# Mutating a minibinder against a Capnocytophaga DUF4275 family protein

The target is a DUF4275 family protein from Capnocytophaga, possibly a single domain of it.

Target sequence: MAKKKRTWTSLRTEIAQLVVQLQISSEDFRPLGIDEWKVVETQIYKTFCKHQRGRYYWLWEDFSQEVVAFVPPHNPENYLTELIDAQEEIFFIFTESQNDKFWFYEGRITPVLSLIGELRHYDEFYFVSKKYEWLIAINHHDALIATGSKTEALKSIIS

Starting binder sequence: HEAVEHLRVLFRRWLENNRDRDPELRLRSFARFAESAVRFFRRQGVSPEEIRAVVERFSRLVAQ

The predicted pose of the binder on its target:
Amino acid sequence: MAKKKRTWTSLRTEIAQLVVQLQISSEDFRPLGIDEWKVVETQIYKTFCKHQRGRYYWLWEDFSQEVVAFVPPHNPENYLTELIDAQEEIFFIFTESQNDKFWFYEGRITPVLSLIGELRHYDEFYFVSKKYEWLIAINHHDALIATGSKTEALKSIIS
Amino acid sequence: HEAVEHLRVLFRRWLENNRDRDPELRLRSFARFAESAVRFFRRQGVSPEEIRAVVERFSRLVAQ
Repeated sequence: MAKKKRTWTSLRTEIAQLVVQLQISSEDFRPLGIDEWKVVETQIYKTFCKHQRGRYYWLWEDFSQEVVAFVPPHNPENYLTELIDAQEEIFFIFTESQNDKFWFYEGRITPVLSLIGELRHYDEFYFVSKKYEWLIAINHHDALIATGSKTEALKSIIS
Repeated sequence: HEAVEHLRVLFRRWLENNRDRDPELRLRSFARFAESAVRFFRRQGVSPEEIRAVVERFSRLVAQ
């Protein structure tokens, strides 16, 4: 079945609408510009992935470092505040299952939890350290996945 | 209606991507996915009756 992105609301448009509806400040969550997201994408592939670029929009299948994964009994986004410091500025990547597109944002995790909860009909979410020390994903199976320096923290939550 | 077809495509794609999962985990994930999809398509102006019809159909398929 062919994808028809132009005939209905895109993920980027839905995020913009939800940001307004949920009253999320641009100080807490904002899109990256064209010159910013390309650098971030390149660094994510270089740091965390086996392949530098390709058709792996399910990036969690291509991680090059140790991976810890867990399907929690509750909404996986509810565990993010245990893994990510509330004051830390991070990158967010949201993906559409019907397009090979990543949408890049930055901000802080706690104000964004309600946004994530409204987007569970999309494929996947990635949360990345701005120092590229760790990456956390929520995939289309509701798995909470960590690689980089947060693998031990996730193991502790599982146990 | 293009929005209703989008809704069907979204559910069909989800089912395809989750067909081989553990049934208990699949059913739990479907509930969360479907709740989010319902809210989205209500925001797009799709009638509750059309949304319910799609959700009921796919709920039966997931339960198999």

All structures and binding effects described here are computed predictions rather than measurements.

## Candidate 1: E5A/L10F/F33L

E5A/L10F/F33L is predicted to be severely damaging. In the starting binder, Leu10 on helix 1 and Phe33 on helix 2 both rest against the target's His121, while Glu5 on helix 1 makes no lasting contact. The mutant cannot be placed reliably on the target. Enlarging one neighbour of that histidine and shrinking the other may spoil the fit, but no mutation is tested alone. The starting design remains the parent sequence.

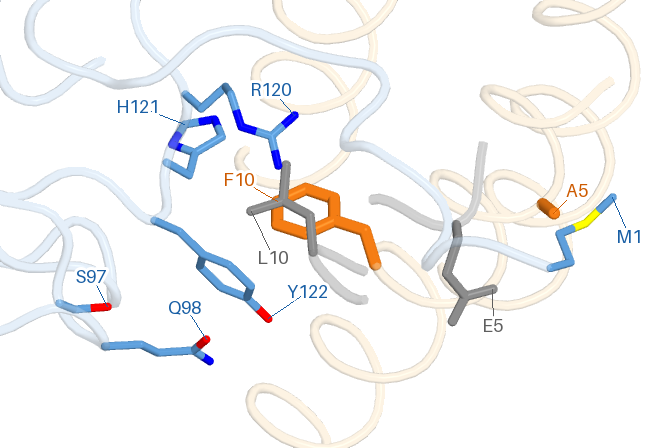
L10F and E5A near target Ser97, Gln98, Arg120, His121 and Tyr122, with old side chains in gray, new ones in orange and target residues in blue. Dashes in these pictures mark polar contacts in a single prediction; a bond that most other predictions lack is treated as absent in the text.

## Candidate 2: F40A

With F40A, predicted affinity is higher. The binder's Phe40, on helix 2, lies against target Thr9, Glu14 and His121. Alanine keeps only the His121 contact, but others appear nearby: binder Ala37 meets target His121, binder Phe41 meets target Trp8, and binder Arg43 meets target Leu18.

The likely explanation is that the phenyl ring holds the helix slightly off the surface, and a methyl group lets its neighbours settle in. A side chain can touch a lot of the target and still be too big for its place. F40A is carried forward in the parent sequence.

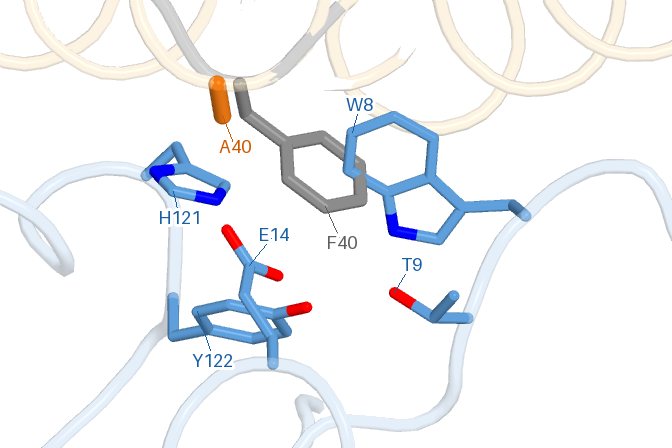
F40A beside target Trp8, Thr9, Glu14, His121 and Tyr122.

## Candidate 3: R13K/L25R/A37R

R13K/L25R/A37R lowers predicted affinity sharply. In the parent, Arg13 on helix 1 lies against target Ser97 and hydrogen-bonds to it. On helix 2, Leu25 only grazes target Val71, and Ala37 sits against target His121.

No dependable complex emerges for the mutant. A long, charged arginine in the space of Ala37 is a plausible culprit, although lysine at position 13 may also fail to reproduce arginine's hydrogen bonding. The effects cannot be separated, and all three mutations are dropped.

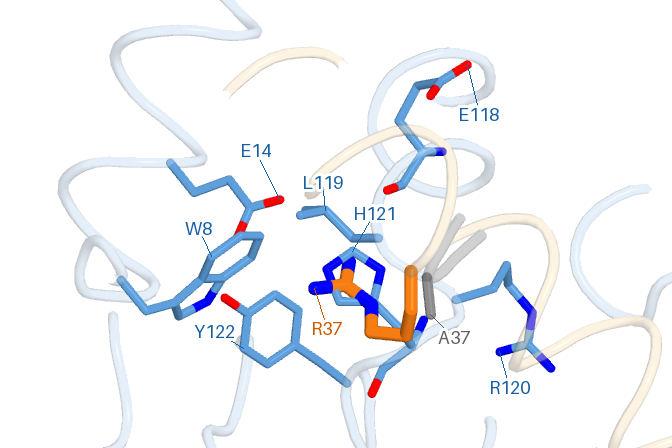
A37R, overlaid on the parent's pose, near target Trp8, Glu14, Glu118, Arg120, His121 and Tyr122.

## Candidate 4: R28D

The modelled interface deteriorates with R28D. The binder's Arg28, on helix 2, brushes target Val71, Pro72 and Pro73, whereas the shorter aspartate brushes only Pro73. One turn along the helix, binder Arg32 loses its hydrogen bond to the backbone of target Pro73.

The new negative charge may draw Arg32 away from the target, so even a peripheral residue could matter through its neighbour. The parent sequence keeps Arg28.

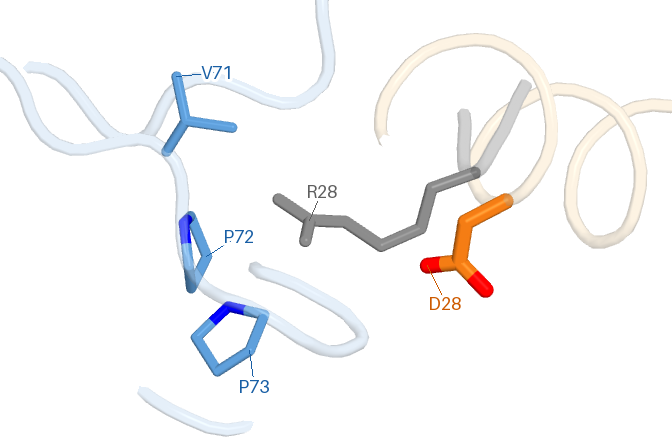
R28D next to target Val71, Pro72 and Pro73.

## Candidate 5: S29A

S29A is predicted to be very harmful. The binder's Ser29, on helix 2, hydrogen-bonds to target Asp142, and with alanine there the binding mode becomes uncertain. The mutation removes only a hydroxyl, which suggests that the hydrogen bond itself matters: a carboxylate covered by a binder needs polar partners to replace the water it loses. Ser29 stays.

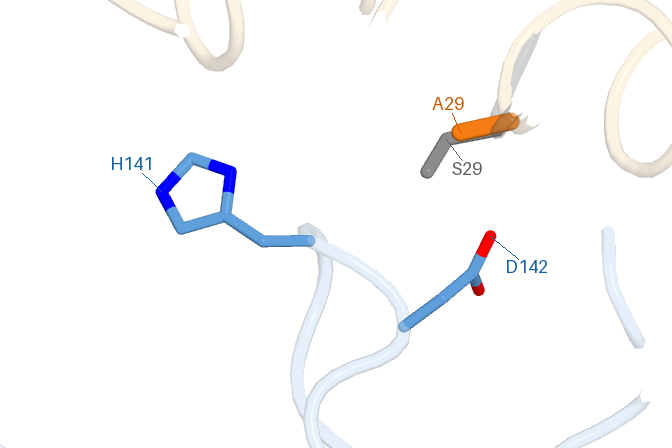
S29A facing target His141 and Asp142.

## Candidate 6: R32Q

Predicted affinity is much lower for R32Q. The binder's Arg32, on helix 2, forms a salt bridge with target Asp142, rests against target His74 and hydrogen-bonds to the backbone of target Pro73 and His74.

The mutant has no trustworthy docked position. Glutamine can donate hydrogen bonds, but it is shorter and neutral, so it probably cannot tie the loop and the aspartate together as arginine does. The mutation is discarded.

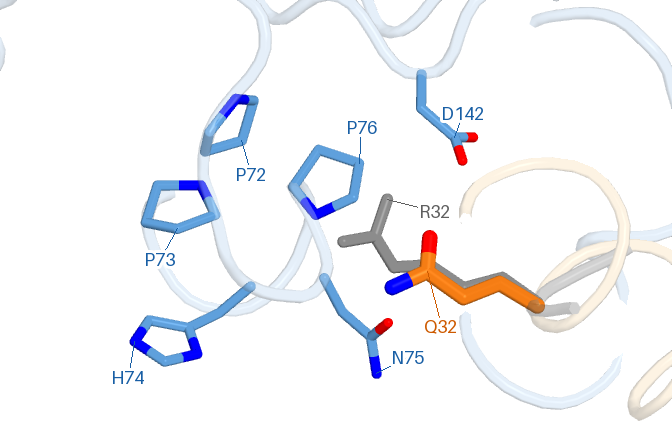
R32Q, superimposed on the parent's pose, with target Pro73, His74, Asn75 and Asp142.

## Candidate 7: R43I

R43I is also predicted to do heavy damage. Near the end of helix 2, the binder's Arg43 forms salt bridges with target Glu14 and Glu118 and lies against target Leu18. With isoleucine, the prediction fails to settle on a convincing complex.

A hydrophobic side chain might suit the leucine, but it offers the glutamates nothing, so this acidic patch seems to call for a long, positive residue. The parent sequence retains Arg43.

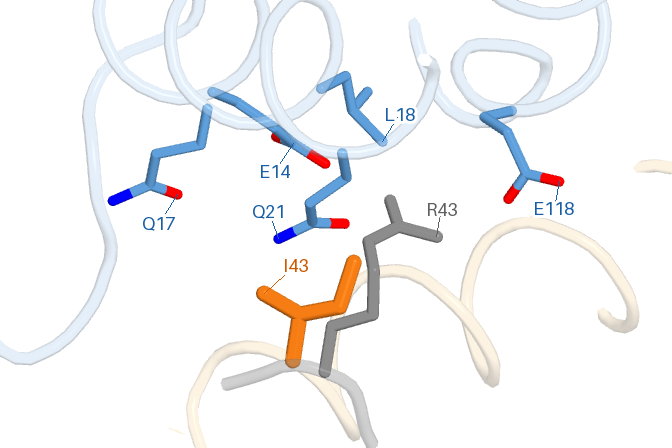
R43I, laid over the parent's pose, among target Glu14, Gln17, Leu18, Gln21 and Glu118.

## Candidate 8: H6Y/L7I/V9G

The modelled interface improves with H6Y/L7I/V9G, all on helix 1. In the parent, His6 touches only target Trp8. Tyr6 keeps that contact, reaches target Thr9, Gln98 and Tyr122, and hydrogen-bonds to target Glu96. Position 7 has no persistent contact as either leucine or isoleucine in this comparison, and Gly9 just skims target Gln98, which Val9 does not.

The backbones of binder Tyr6 and Leu10 now hydrogen-bond to target Gln98, and Leu10 also nestles against target Gln98 and Tyr122. Binder Phe41 loses its contact with target Trp8.

Tyrosine plausibly supplies a larger ring with a well-placed hydroxyl, while glycine may make room for the target's glutamine to reach the helix backbone. This candidate cannot divide the credit, and all three mutations join F40A in the parent sequence.

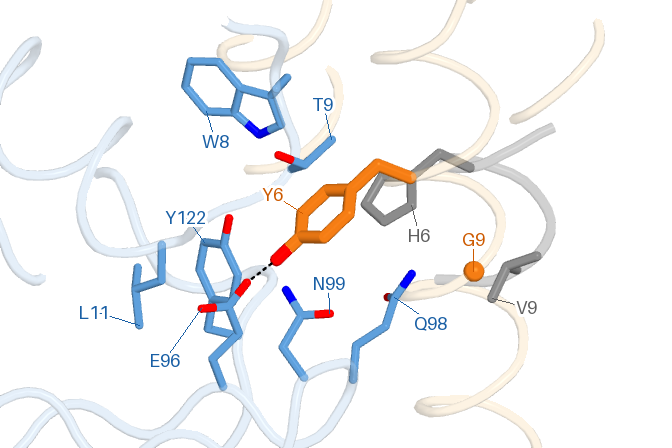
H6Y and V9G with target Trp8, Thr9, Glu96, Gln98 and Tyr122.

## Candidate 9: E2M/Y6K/F33N

E2M/Y6K/F33N is predicted to be harmful. On helix 1, Met2 lies against target Thr7 and Trp8, where Glu2 only grazes target Lys4 and Trp8. Lys6 forms a salt bridge with target Glu96, hydrogen-bonds to target Tyr122 and the Thr9 backbone, and gives up tyrosine's contacts with target Trp8 and Gln98. On helix 2, Asn33 touches target His121, as Phe33 does.

Elsewhere, binder Leu10 loses its backbone hydrogen bond to target Gln98, and binder Ala40 loses touch with target His121. The new polar contacts apparently do not make up for what the aromatic rings provide, though no single mutation can be blamed. None is kept.

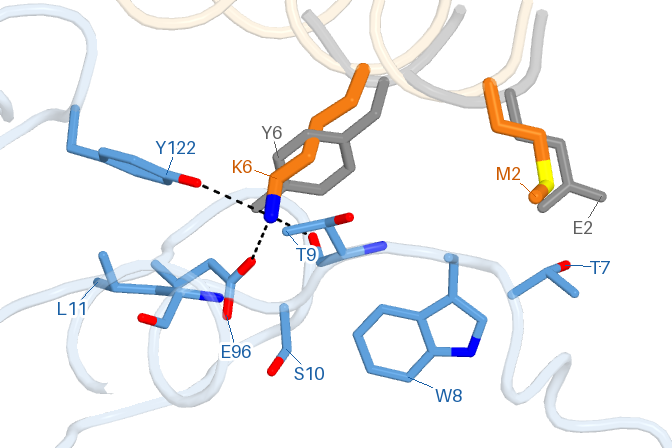
Y6K and E2M near target Thr7, Trp8, Thr9, Glu96 and Tyr122.

## Candidate 10: N17L

N17L brings a large drop in predicted affinity. The binder's Asn17, on helix 1, sits against target Trp58 and His140. Leucine might look like a natural partner for those rings, yet the mutant yields no credible binding arrangement. The site may prefer a planar, polar amide to a branched hydrocarbon. The parent sequence is unchanged.

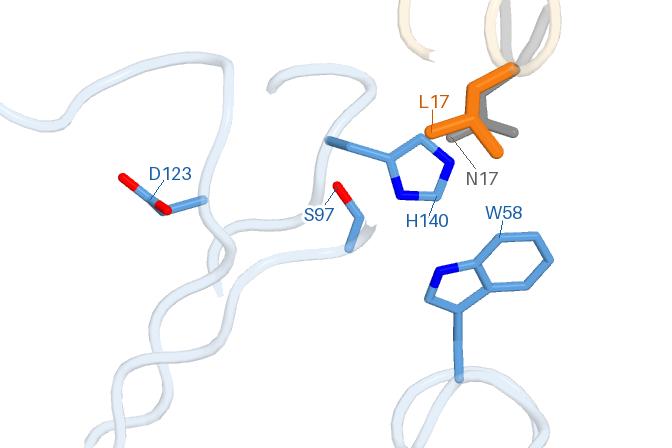
N17L beside target Trp58, Ser97, Asp123 and His140.

## Candidate 11: G9A

Predicted affinity is lower with G9A. On helix 1, alanine skims target Gln98 much as glycine does. However, binder Tyr6 and Leu10 lose their backbone hydrogen bonds to that glutamine, and Leu10 no longer contacts target Tyr122.

Alanine normally stabilizes a helix better than glycine, but here even a methyl group seems to obstruct the close approach. This fits the absence of those same bonds with valine, and suggests that glycine contributes to the gain in candidate 8. Gly9 stays.

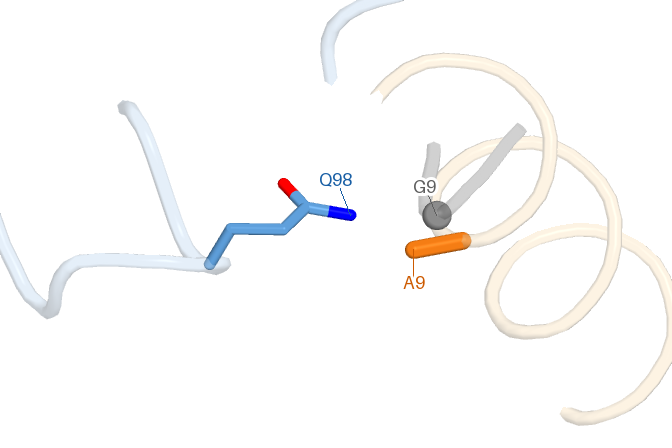
G9A next to target Gln98.

## Candidate 12: R52E

R52E is predicted to be advantageous. Position 52 is on the binder's helix 3, and neither arginine nor glutamate makes a sustained contact with the target. The only interface change is that binder Arg13 stops touching target Gln98, so the contacts do not explain the gain. An effect on the binder's own fold or charge balance is possible. R52E becomes part of the parent sequence.

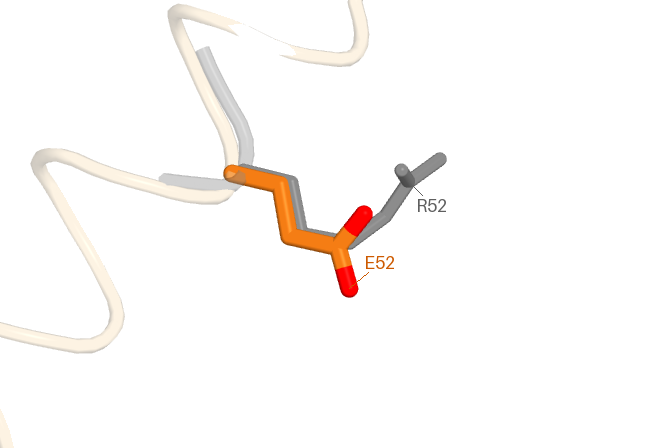
R52E, with no target residue close enough to be drawn.

## Candidate 13: Y6F/I7L/F33Y

Y6F/I7L/F33Y makes the modelled interface deteriorate badly. In the current parent, Tyr6 hydrogen-bonds to target Glu96 and lies against target Trp8, Gln98 and Tyr122. Binder Ile7 now also touches target Trp8, and binder Phe33 rests on target His121.

The mutant's position on the target is unresolved. Each change looks conservative, but Phe6 lacks the hydroxyl that bonds to the glutamate, Leu7 branches differently, and Tyr33 adds a hydroxyl beside the histidine. Any of these could be responsible, and all are dropped.

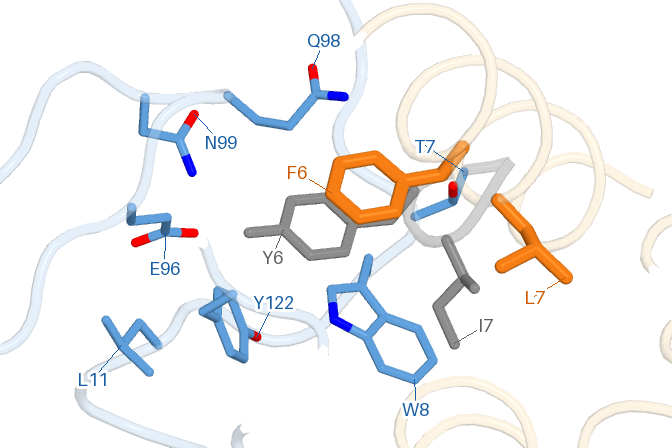
Y6F and I7L near target Trp8, Glu96, Gln98 and Tyr122.

## Candidate 14: N17L

Tried in the parent that now carries R52E, N17L is again predicted to be strongly harmful. This time a complex is modelled, with Leu17 against target Trp58 and His140 just as Asn17 is. The only loss is the hydrogen bond from binder Arg32 to target Asn75, which hardly accounts for so large an effect. Still, two backgrounds agree in favoring asparagine, so it stays.

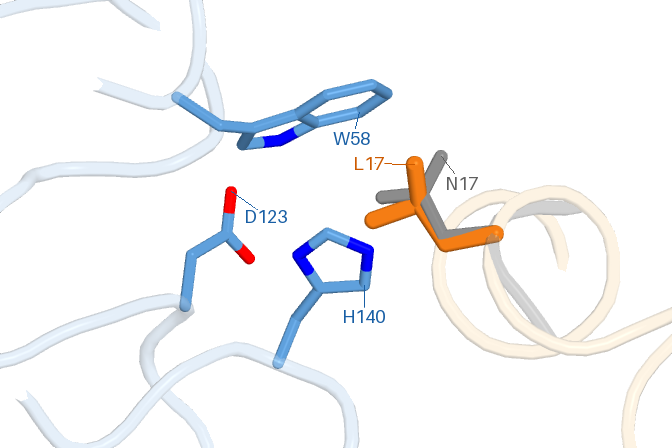
N17L with target Trp58, Asp123 and His140.

## Candidate 15: S59R

With S59R, predicted affinity falls steeply. Neither the serine nor the arginine on helix 3 engages the target, and the contacts offer no explanation. As with R52E, the less positive variant fares better, but two positions are thin evidence for a charge rule. The parent sequence keeps Ser59.

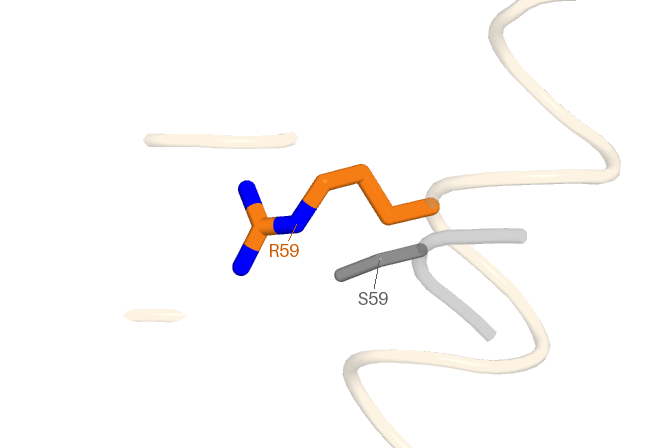
S59R, with no target residue near enough to show.

## Candidate 16: A40R

A40R is predicted to be highly damaging. The binder's Ala40, on helix 2, touches only target His121. Arginine keeps that contact, lies against target Trp8 and Glu14, forms a salt bridge with Glu14, and hydrogen-bonds to target Tyr122 and the Trp8 backbone.

Meanwhile, binder Tyr6 loses its hydrogen bond to target Glu96 and its contacts with target Gln98 and Tyr122. The arginine appears to make its own interactions at the expense of helix 1. Both phenylalanine and arginine fare worse than alanine, which points to a size limit here. Ala40 is retained.

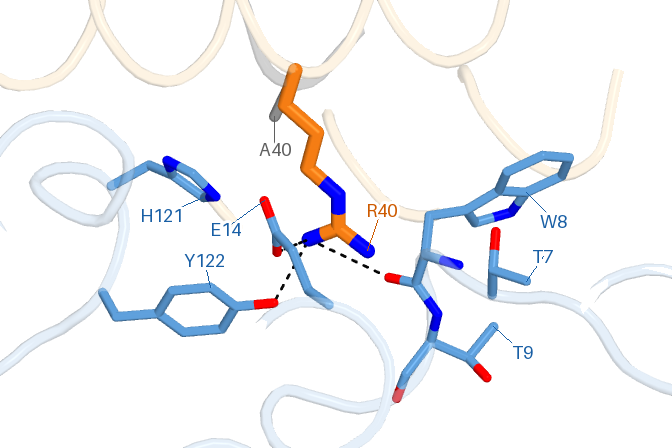
A40R among target Trp8, Thr9, Glu14, His121 and Tyr122.

## Candidate 17: V62A

V62A is predicted to be harmless, leaving modelled affinity about the same. Position 62 is near the end of helix 3, and neither valine nor alanine has a regular contact with the target. With nothing gained, the parent sequence keeps Val62.

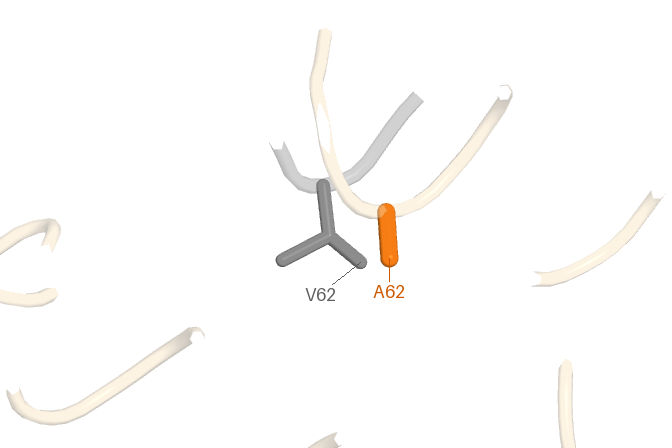
V62A, with no target residue within drawing range.

## The final design and what the target favors

The best design overall is candidate 12, carrying H6Y/L7I/V9G/F40A/R52E. Its interface is confidently modelled, and its predicted affinity is much higher than that of the starting binder.

Final sequence: HEAVEYIRGLFRRWLENNRDRDPELRLRSFARFAESAVRAFRRQGVSPEEIEAVVERFSRLVAQ

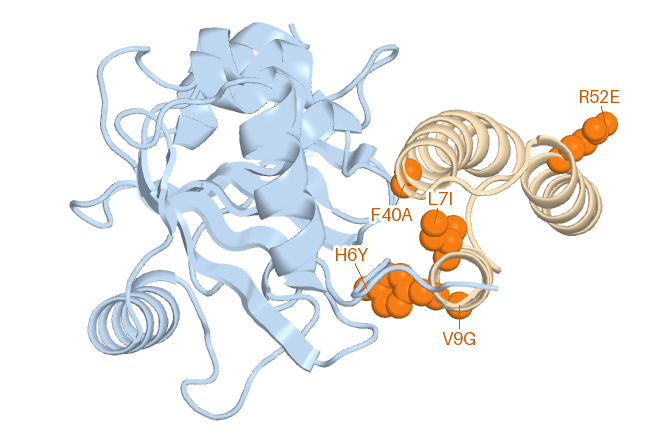
The whole final complex, with the target in pale blue, the binder in pale orange and side chains that differ from the start as orange spheres.

On helix 2, the predictions favor polar partners for the target's acidic residues. Binder Ser29 and Arg32 serve target Asp142, with Arg32 also holding the Pro73 to Asn75 loop, and binder Arg43 bridges target Glu14 and Glu118. Arginine is preferred to aspartate at binder position 28. Binder Ser36 hydrogen-bonds to target His121 and the nearby backbone, and binder Arg39 pairs with target Glu118, though neither is tested by mutation.

Around target His121, the modelled fit uses hydrophobic binder residues: Leu10, Phe33 and a small Ala40. On helix 1, it favors Tyr6 against target Trp8, Glu96 and Tyr122, Gly9 to leave room for target Gln98, and Asn17 against target Trp58 and His140. The evidence for binder Tyr6, Ile7, Leu10 and Phe33 comes only from combined mutations. Away from the interface, Glu52 and Ser59 are preferred to arginine for reasons the contacts do not reveal.

The predictions argue against adding bulk at binder positions 9 and 40, putting leucine at 17, or removing the hydroxyl at 29 or the positive charges at 32 and 43. Above all, they favor side chains that let both helices sit close to the target over ones that gain contacts by displacing their neighbours.